User: An exposed phenylalanine stands out on a helix of my target, an antirestriction protein from Asticcacaulis. How does this nanobody meet it?

Target: MSQALVAAVSPITLIPDEERGSFIPKLLPGVPLIMAENYIFDILSNLCRDYRGGLWNYYRTHNGALYSAPTGYGQMRLMCDGNFFDDEMSEDAAGIVATLFTLSHLSFRYPSDAIATNYEKLREFSYRHPESVLISRAID

Starting nanobody: QVQLQESGGGLVQAGGSLRLSCVASGRTISKYDNVWFRQAPGKERKFVAAIFLRVAIYAESVKGRFTISRDNAKNTVHLQMNSLKPEDTAVYYCHSRKSLRGPSYWGKGTQVTVSS

Here is the predicted structure of the unmutated complex.
């Protein structure tokens, strides 16, 4: 029995398994696939010393941004070397941080309107995230 | 605001090496993307290398020959250029950007000339 009389708009949608193969090309158009995948993993590995790989979920936000996040970690301690950020956040928030850094940094080598638009939408989404203060502090 | 000053350019024979430095002042650059671009005479400015955290990306034409690094204690970005070729001749610009749509800053450039 449905109990969603006035369903709240879901803030994120998990990308189903059958659509995973097209996610990275949409997130990072123009970026060679292997480069894109490696960069996201490298960024998170640099931010989180306890990160040891594993599966990632892919998400679309209600305002149309794409991001990926690791699974199976729960809380992750992120340490950003030169900006003195050192704090814990959920794996979902960590994924948003890693995706924002990836979009921003790869835009120098692979500029596109799609990357810029996704960055802007994900930033806007992050202001409403339960951990918005932590995300903002991590990306400054 | 950030001010950027490049150094380390000069004239070098093909096959040689140079190390460029970009010293930032005003604000720490650790939170910024730090990037080198270059511009050959009559050409558009082109991406060379970028570093954020300890993750670097390179233009295909310089992979394996150039290494970008950052010294946060000295607020400095370096570009080690090995196996230089005449086609590397350009003015090299240091660039720092806080975020994709955020404030960005450019140095005045340093000339690198590689003779054959």
């Amino acid at each position: 029995m449905s109990q969603a009389l006035v369903a709240a708009v879901s803030p994120i949608t998990l990308i189903p398994d059958e659509e995973r193969g097209s996610f990275i090309p949409k997130l990072l158009p123009g970026v060679p696939l292997i480069m894109a995948e490696n960069y996201i993993f490298d960024i998170l590995s640099n931010l989180c010393r306890d990160y040891r790989g594993g599966l990632w979920n892919y998400y679309r936000t209600h305002n149309g941004a794409l991001y990926s996040a690791p699974t199976g970690y729960g809380q992750m301690r992120l340490m950003c070397d030169g900006n003195f950020f050192d704090d814990e956040m959920s794996e979902d928030a960590a994924g948003i941080v890693a995706t924002l850094f990836t979009l921003s940094h790869l835009s120098f080598r692979y500029p596109s309107d799609a990357i810029a638009t996704n960055y802007e939408k994900l930033r806007e989404f992050s202001y409403r995230h339960p951990e918005s203060v932590l995300i903002s502090r991590a990306i400054d | 605001q950030v001010q950027l000053q490049e150094s380390g350019g000069g004239l070098v024979q093909a096959g040689g090496s140079l190390r460029l430095s970009c010293v930032a002042s005003g604000r720490t650059i650790s939170k910024y993307d730090n990037v080198w671009f270059r511009q050959a005479p009559g050409k558009e400015r082109k991406f060379v290398a970028a570093i954020f955290l300890r993750v670097a990306i390179y233009a295909e034409s310089v992979k394996g020959r150039f290494t970008i690094s950052r010294d946060n204690a000295k607020n400095t970005v370096h570009l080690q250029m090995n196996s230089l070729k005449p086609e590397d001749t350009a003015v090299y610009y240091c660039h720092s950007r806080k975020s994709l749509r955020g404030p960005s800053y450019w140095g005045k450039g340093t000339q690198v000339t590689v003779s054959s």

Advisor: That residue is the target's F108, surrounded by the binder's D33, V35, F37, F47, H95 and R97. The binder's CDR2 lies against the target's Y39, I43 and H105, while CDR3 reaches Y119, E120 and D140. Numbering runs sequentially along each chain. All structures and binding outcomes here are predictions from modeled complexes, not measurements.

User: What does Y58L do in the binder's CDR2?

Advisor: Computed binding holds steady, so the starting design stays. Tyrosine only grazes the target's R109, and the leucine variant hydrogen-bonds to it through the backbone, which needs no particular side chain.

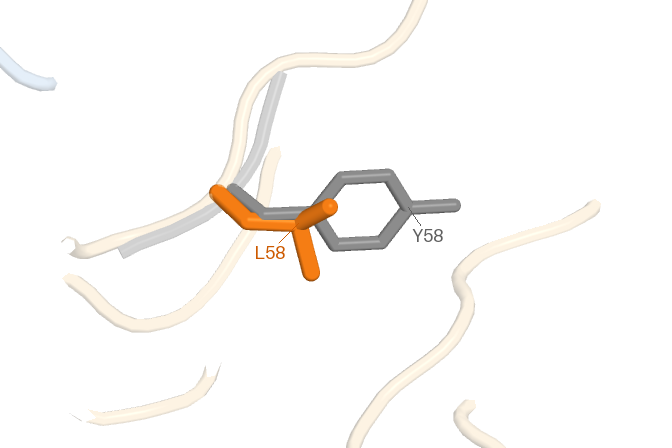
Y58L, with no target residue near enough to draw; close-ups show old side chains gray, new ones orange and target residues blue. Throughout, dashed lines are the polar contacts of just the one model drawn; a bond that most other predictions lack is treated as absent in the text.

User: And I51N, in the same loop?

Advisor: It is predicted to bind more weakly and is dropped. Isoleucine brushes the target's H105, while asparagine makes no lasting contact. The pose shifts, and the binder's D33 loses its hydrogen bonds to the target's S104 and H105. The hydrophobic isoleucine may support the loop's shape.

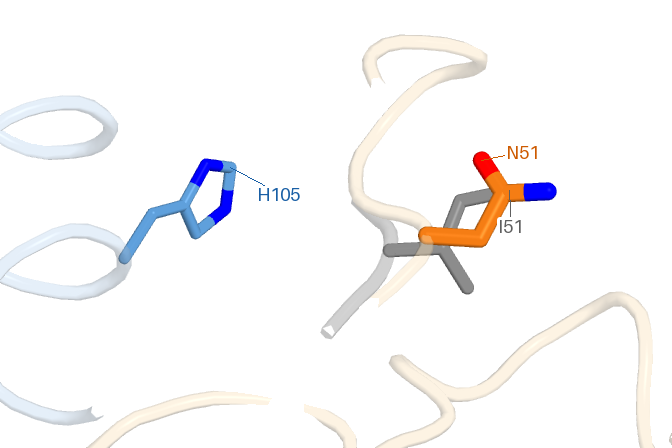
I51N beside the target's H105.

User: What about L53Y?

Advisor: The prediction is about the same, so leucine stays. The larger tyrosine leaves the target's N46 and L47 for D81. The binder's F52 gains contact with the target's F108 as D33 loses hydrogen bonds, apparently an even trade.

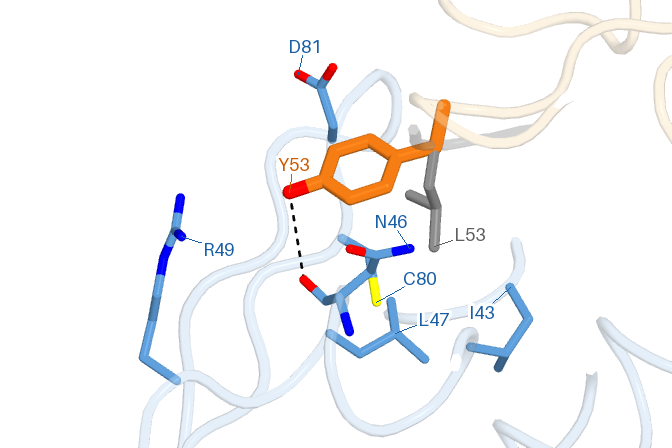
L53Y with the target's N46, L47 and D81.

User: How does R101F in CDR3 fare?

Advisor: Computed binding goes up, making this the best design so far. Arginine forms a salt bridge with the target's E120. Phenylalanine gives that up but lies against A116, Y119 and E120. Covering this helix surface is probably worth more than an ion pair competing with water.

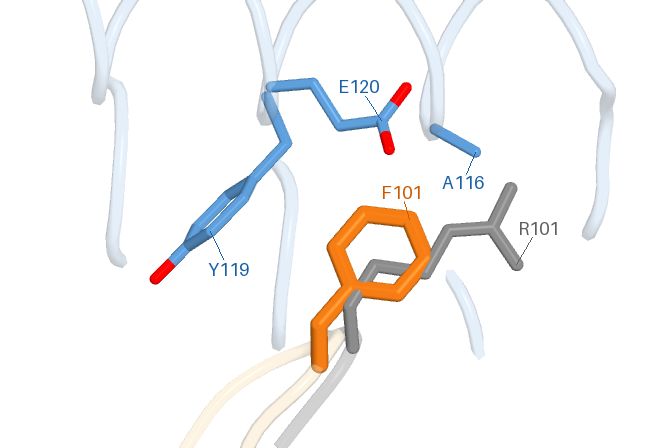
R101F with the target's A116, Y119 and E120.

User: With that kept, what of F52I, L53G and Y58W together?

Advisor: They bring a large predicted loss and are discarded. Beforehand, the binder's F52 rests on the target's I43, F101 and H105, L53 covers N46 and L47, and Y58's backbone bonds to R109. The variant has no reliable pose, so the cause is unclear, though shrinking neighboring hydrophobic residues could contribute.

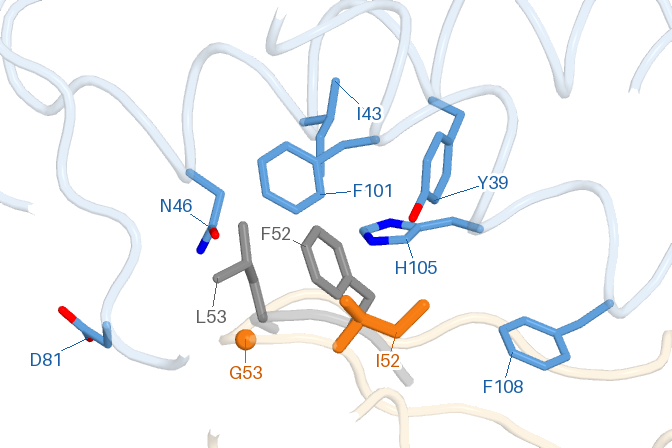
F52I and L53G near the target's I43, N46, F101 and H105.

User: Does S99N in CDR3 change anything?

Advisor: Predicted binding is essentially unchanged, and serine remains. It skims the target's S104 and Y119, whereas the longer asparagine rests against Y119, evidently to little effect.

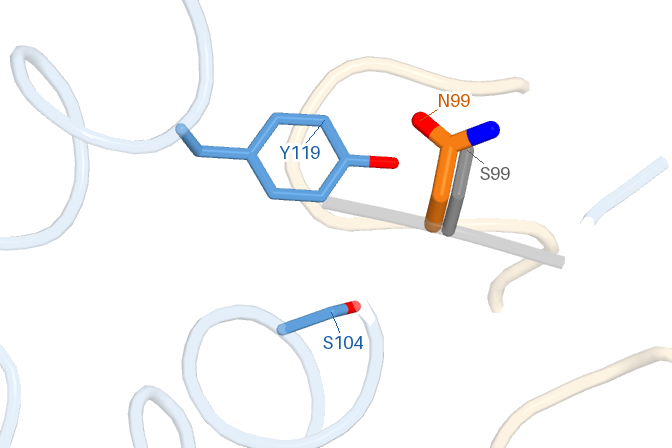
S99N with the target's S104 and Y119.

User: What happens with K31L in CDR1?

Advisor: This substitution is predicted to diminish binding, so lysine stays. It touches the target's N83 and D140 and hydrogen-bonds to D140's backbone. Leucine contacts C80 and N83 instead, and the binder's K98 swaps its salt bridge with D140 for a bond to that residue's backbone. In this setting, the new packing may not repay the lost polar contacts.

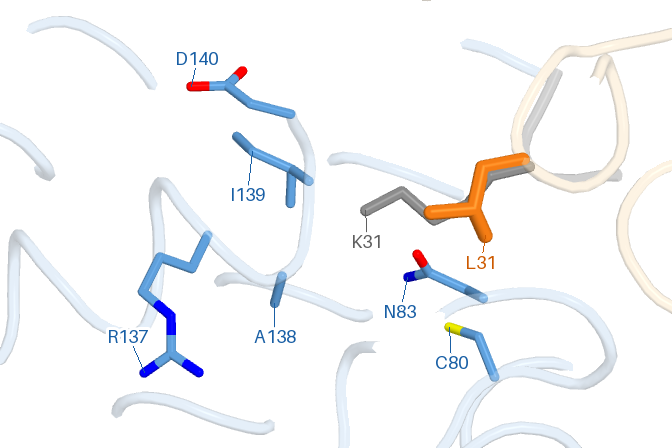
K31L with the target's C80, N83 and D140.

User: And F52L, A59Y and L100T combined?

Advisor: By the model, this design is far less likely to bind, and it is set aside. No dependable pose emerges. In the best design so far, A59 hardly reaches the target's R109, while L100 nestles among S104, S107, A116 and Y119. Small, polar threonine might fill that space poorly, but no substitution is isolated.

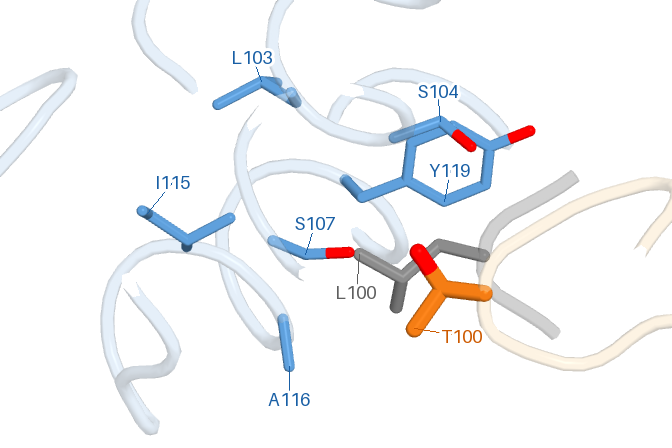
L100T with the target's S104, S107, A116 and Y119.

User: What does L53Y do now that the binder carries F101?

Advisor: Computed binding stays level, and leucine is retained. Tyrosine again leaves the target's N46 and L47, this time hydrogen-bonding to D81, while the binder's D33 loses its bonds to S104 and H105. An added hydrogen bond need not be a net gain.

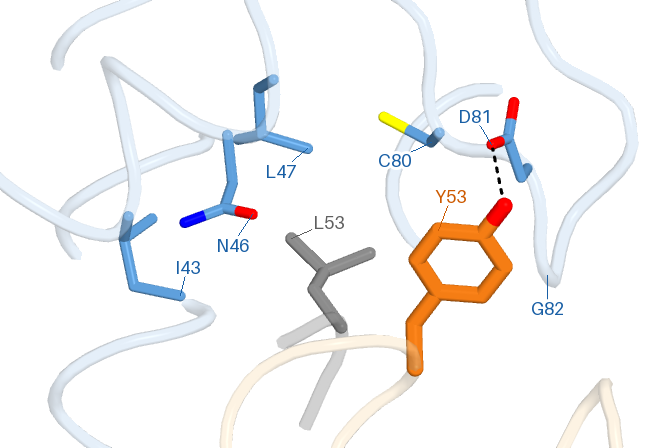
L53Y with the target's N46, L47 and D81.

User: How about F52P, S99D and L100F?

Advisor: Computed binding goes down sharply, so none is adopted. Without a trustworthy pose, the contacts cannot say why. Proline could distort CDR2 where it meets the target's I43, F101 and H105, and aspartate adds charge near Y119, but these are guesses.

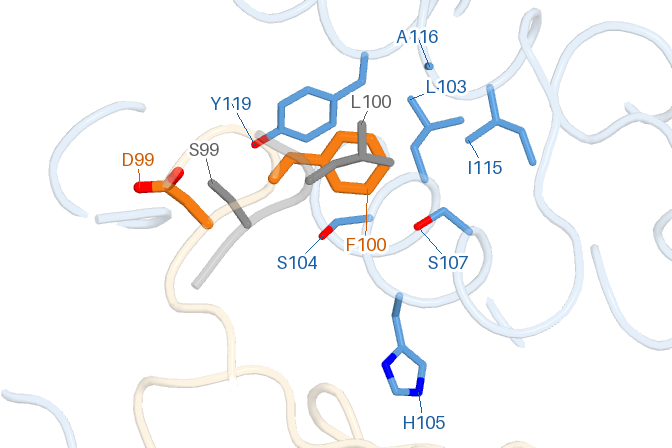
L100F and S99D, laid onto the earlier pose, near the target's S104, S107, A116 and Y119.

User: What comes of D33S in CDR1?

Advisor: It is predicted to bind more tightly and becomes the best design so far. Aspartate hydrogen-bonds to the target's S104 and H105 and touches F108; serine keeps only the F108 contact. Contacts alone do not explain the gain. Perhaps a neutral residue avoids the cost of stripping water from a carboxylate beside that ring.

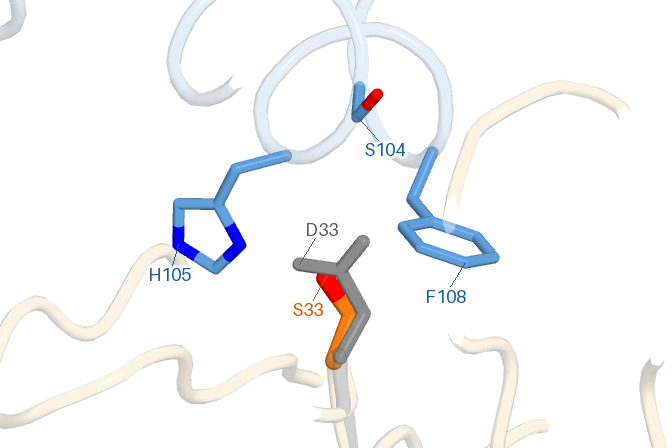
D33S with the target's S104, H105 and F108.

User: On that design, what do K31L, F52L and L100F do?

Advisor: Together they are predicted to boost binding, and all are carried forward. The binder's L31 trades the target's N83 and D140 for C80, and L52 keeps the contacts with I43, F101 and H105. F100 occupies leucine's site with a larger ring and adds a backbone hydrogen bond to the target's Y119. The binder's S33 also gains a bond to H105. Each substitution appears earlier in a design with a predicted loss, so context seems to matter, and none can take the credit alone.

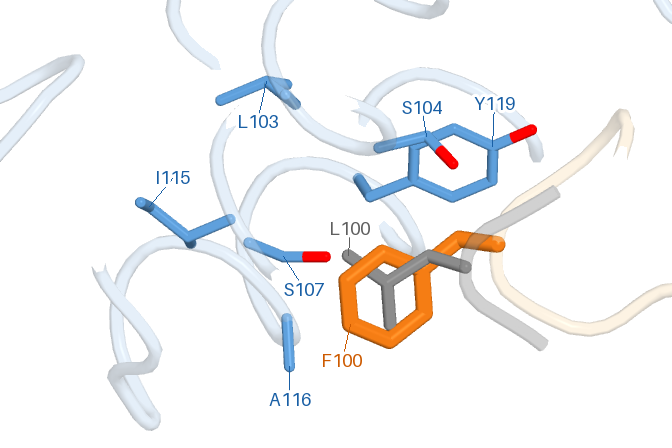
L100F with the target's S104, S107, A116 and Y119.

User: What about L31V, L52D and F101L in the binder?

Advisor: The design is predicted to bind much more weakly and is not kept. V31 moves from the target's C80 to G82, and L101 still touches Y119 and E120. D52 retains H105 but loses the target's I43 and F101. A charge in that hydrophobic patch is a plausible cause, though the binder's K63 also comes near the target's like-charged R109.

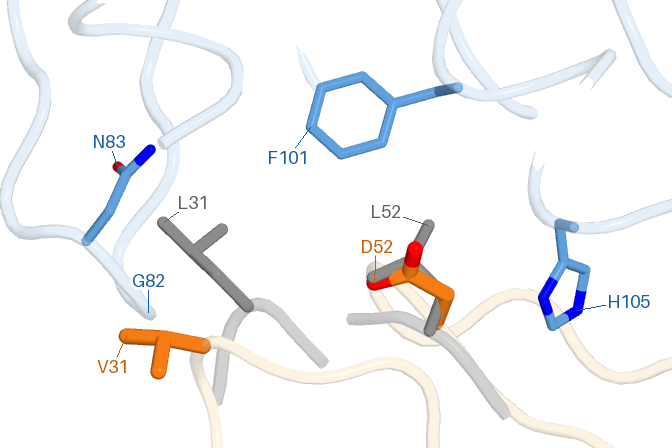
L31V and L52D, with the old binder laid onto the new pose, near the target's G82, F101 and H105.

User: And Y58L on the best design so far?

Advisor: The model shows no real difference, so tyrosine stays. Both residues bond to the target's R109 through the backbone, suggesting the ring adds little.

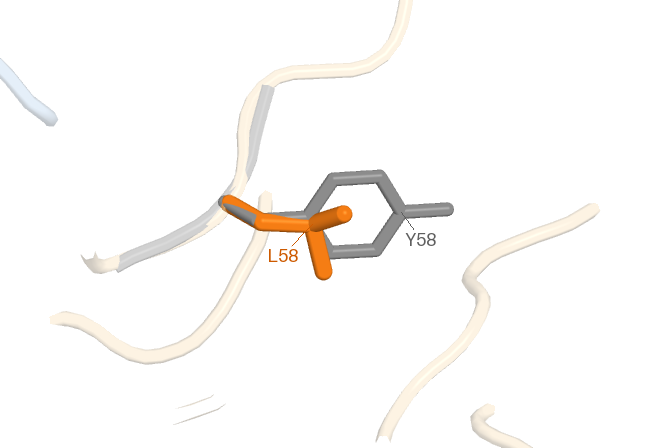
Y58L, with no target residue close enough to show.

User: How do V35L, Y58D and K98V fare?

Advisor: The predicted loss is large, and they are dropped. The variant has no credible pose to inspect. The binder's V35 normally sits against the target's F108, where leucine might crowd. K98 reaches the target's F101, I139 and D140 and hydrogen-bonds to the backbone of A138 and D140, a reach valine lacks. The share of Y58D is unknown.

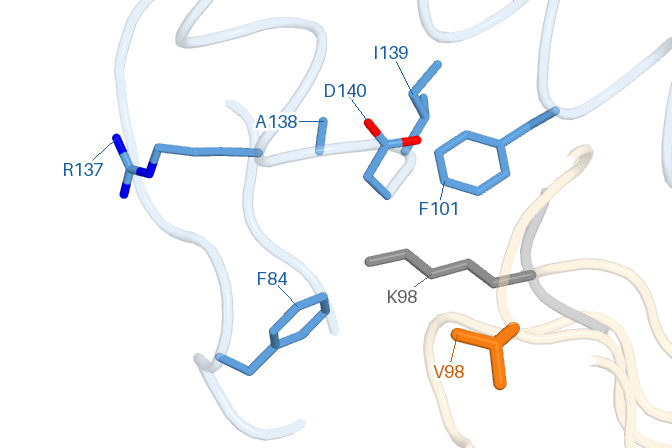
K98V, laid onto the earlier pose, near the target's F101, A138, I139 and D140.

User: What does R54A in CDR2 do?

Advisor: It leaves computed binding about where it is, and arginine remains. Arginine leans on the target's N46, while alanine hydrogen-bonds to it through the backbone, so the long side chain looks dispensable.

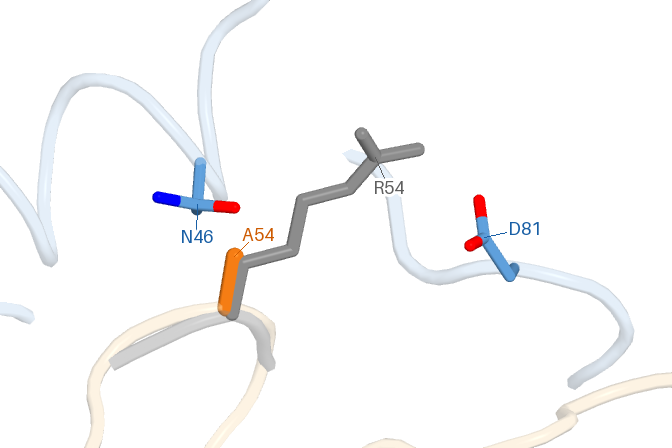
R54A with the target's N46 and D81.

User: Which design is best overall?

Advisor: The one carrying K31L, D33S, F52L, L100F and R101F. It has a confidently modeled interface and is predicted to bind far more tightly than the start.

Final nanobody: QVQLQESGGGLVQAGGSLRLSCVASGRTISLYSNVWFRQAPGKERKFVAAILLRVAIYAESVKGRFTISRDNAKNTVHLQMNSLKPEDTAVYYCHSRKSFFGPSYWGKGTQVTVSS

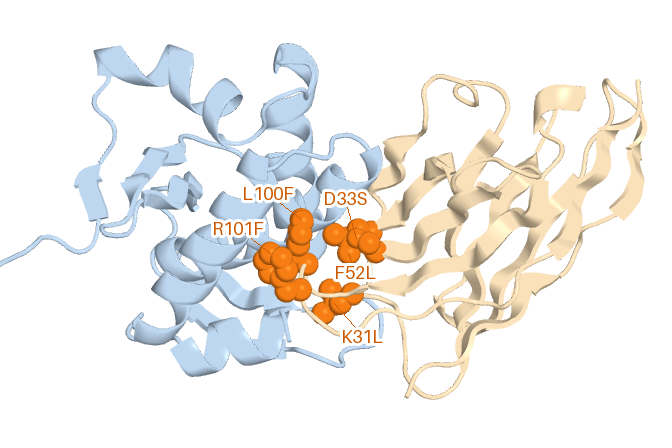
The final complex, target pale blue and binder pale orange, with side chains that differ from the start as orange spheres.

User: So what does this target want from a binder?

Advisor: The predictions favor enclosing the target's F108 with the binder's V35, F37, F47, H95 and R97, mostly untested individually, plus a small neutral serine at 33. They favor hydrophobic CDR2 residues: leucine or phenylalanine at 52 against the target's I43, F101 and H105, with I51 apparently in support. In CDR3, they favor phenylalanine at 101, and possibly 100, along the helix bearing the target's Y119, with K98 reaching toward D140.

Binder positions 53, 54, 58 and 99 tolerate the single substitutions tried, while the choice at 31 seems to depend on context. The predictions argue against asparagine at 51. They also suggest avoiding charge or proline at 52 and short side chains at 98 or 100, though that evidence comes only from combined substitutions.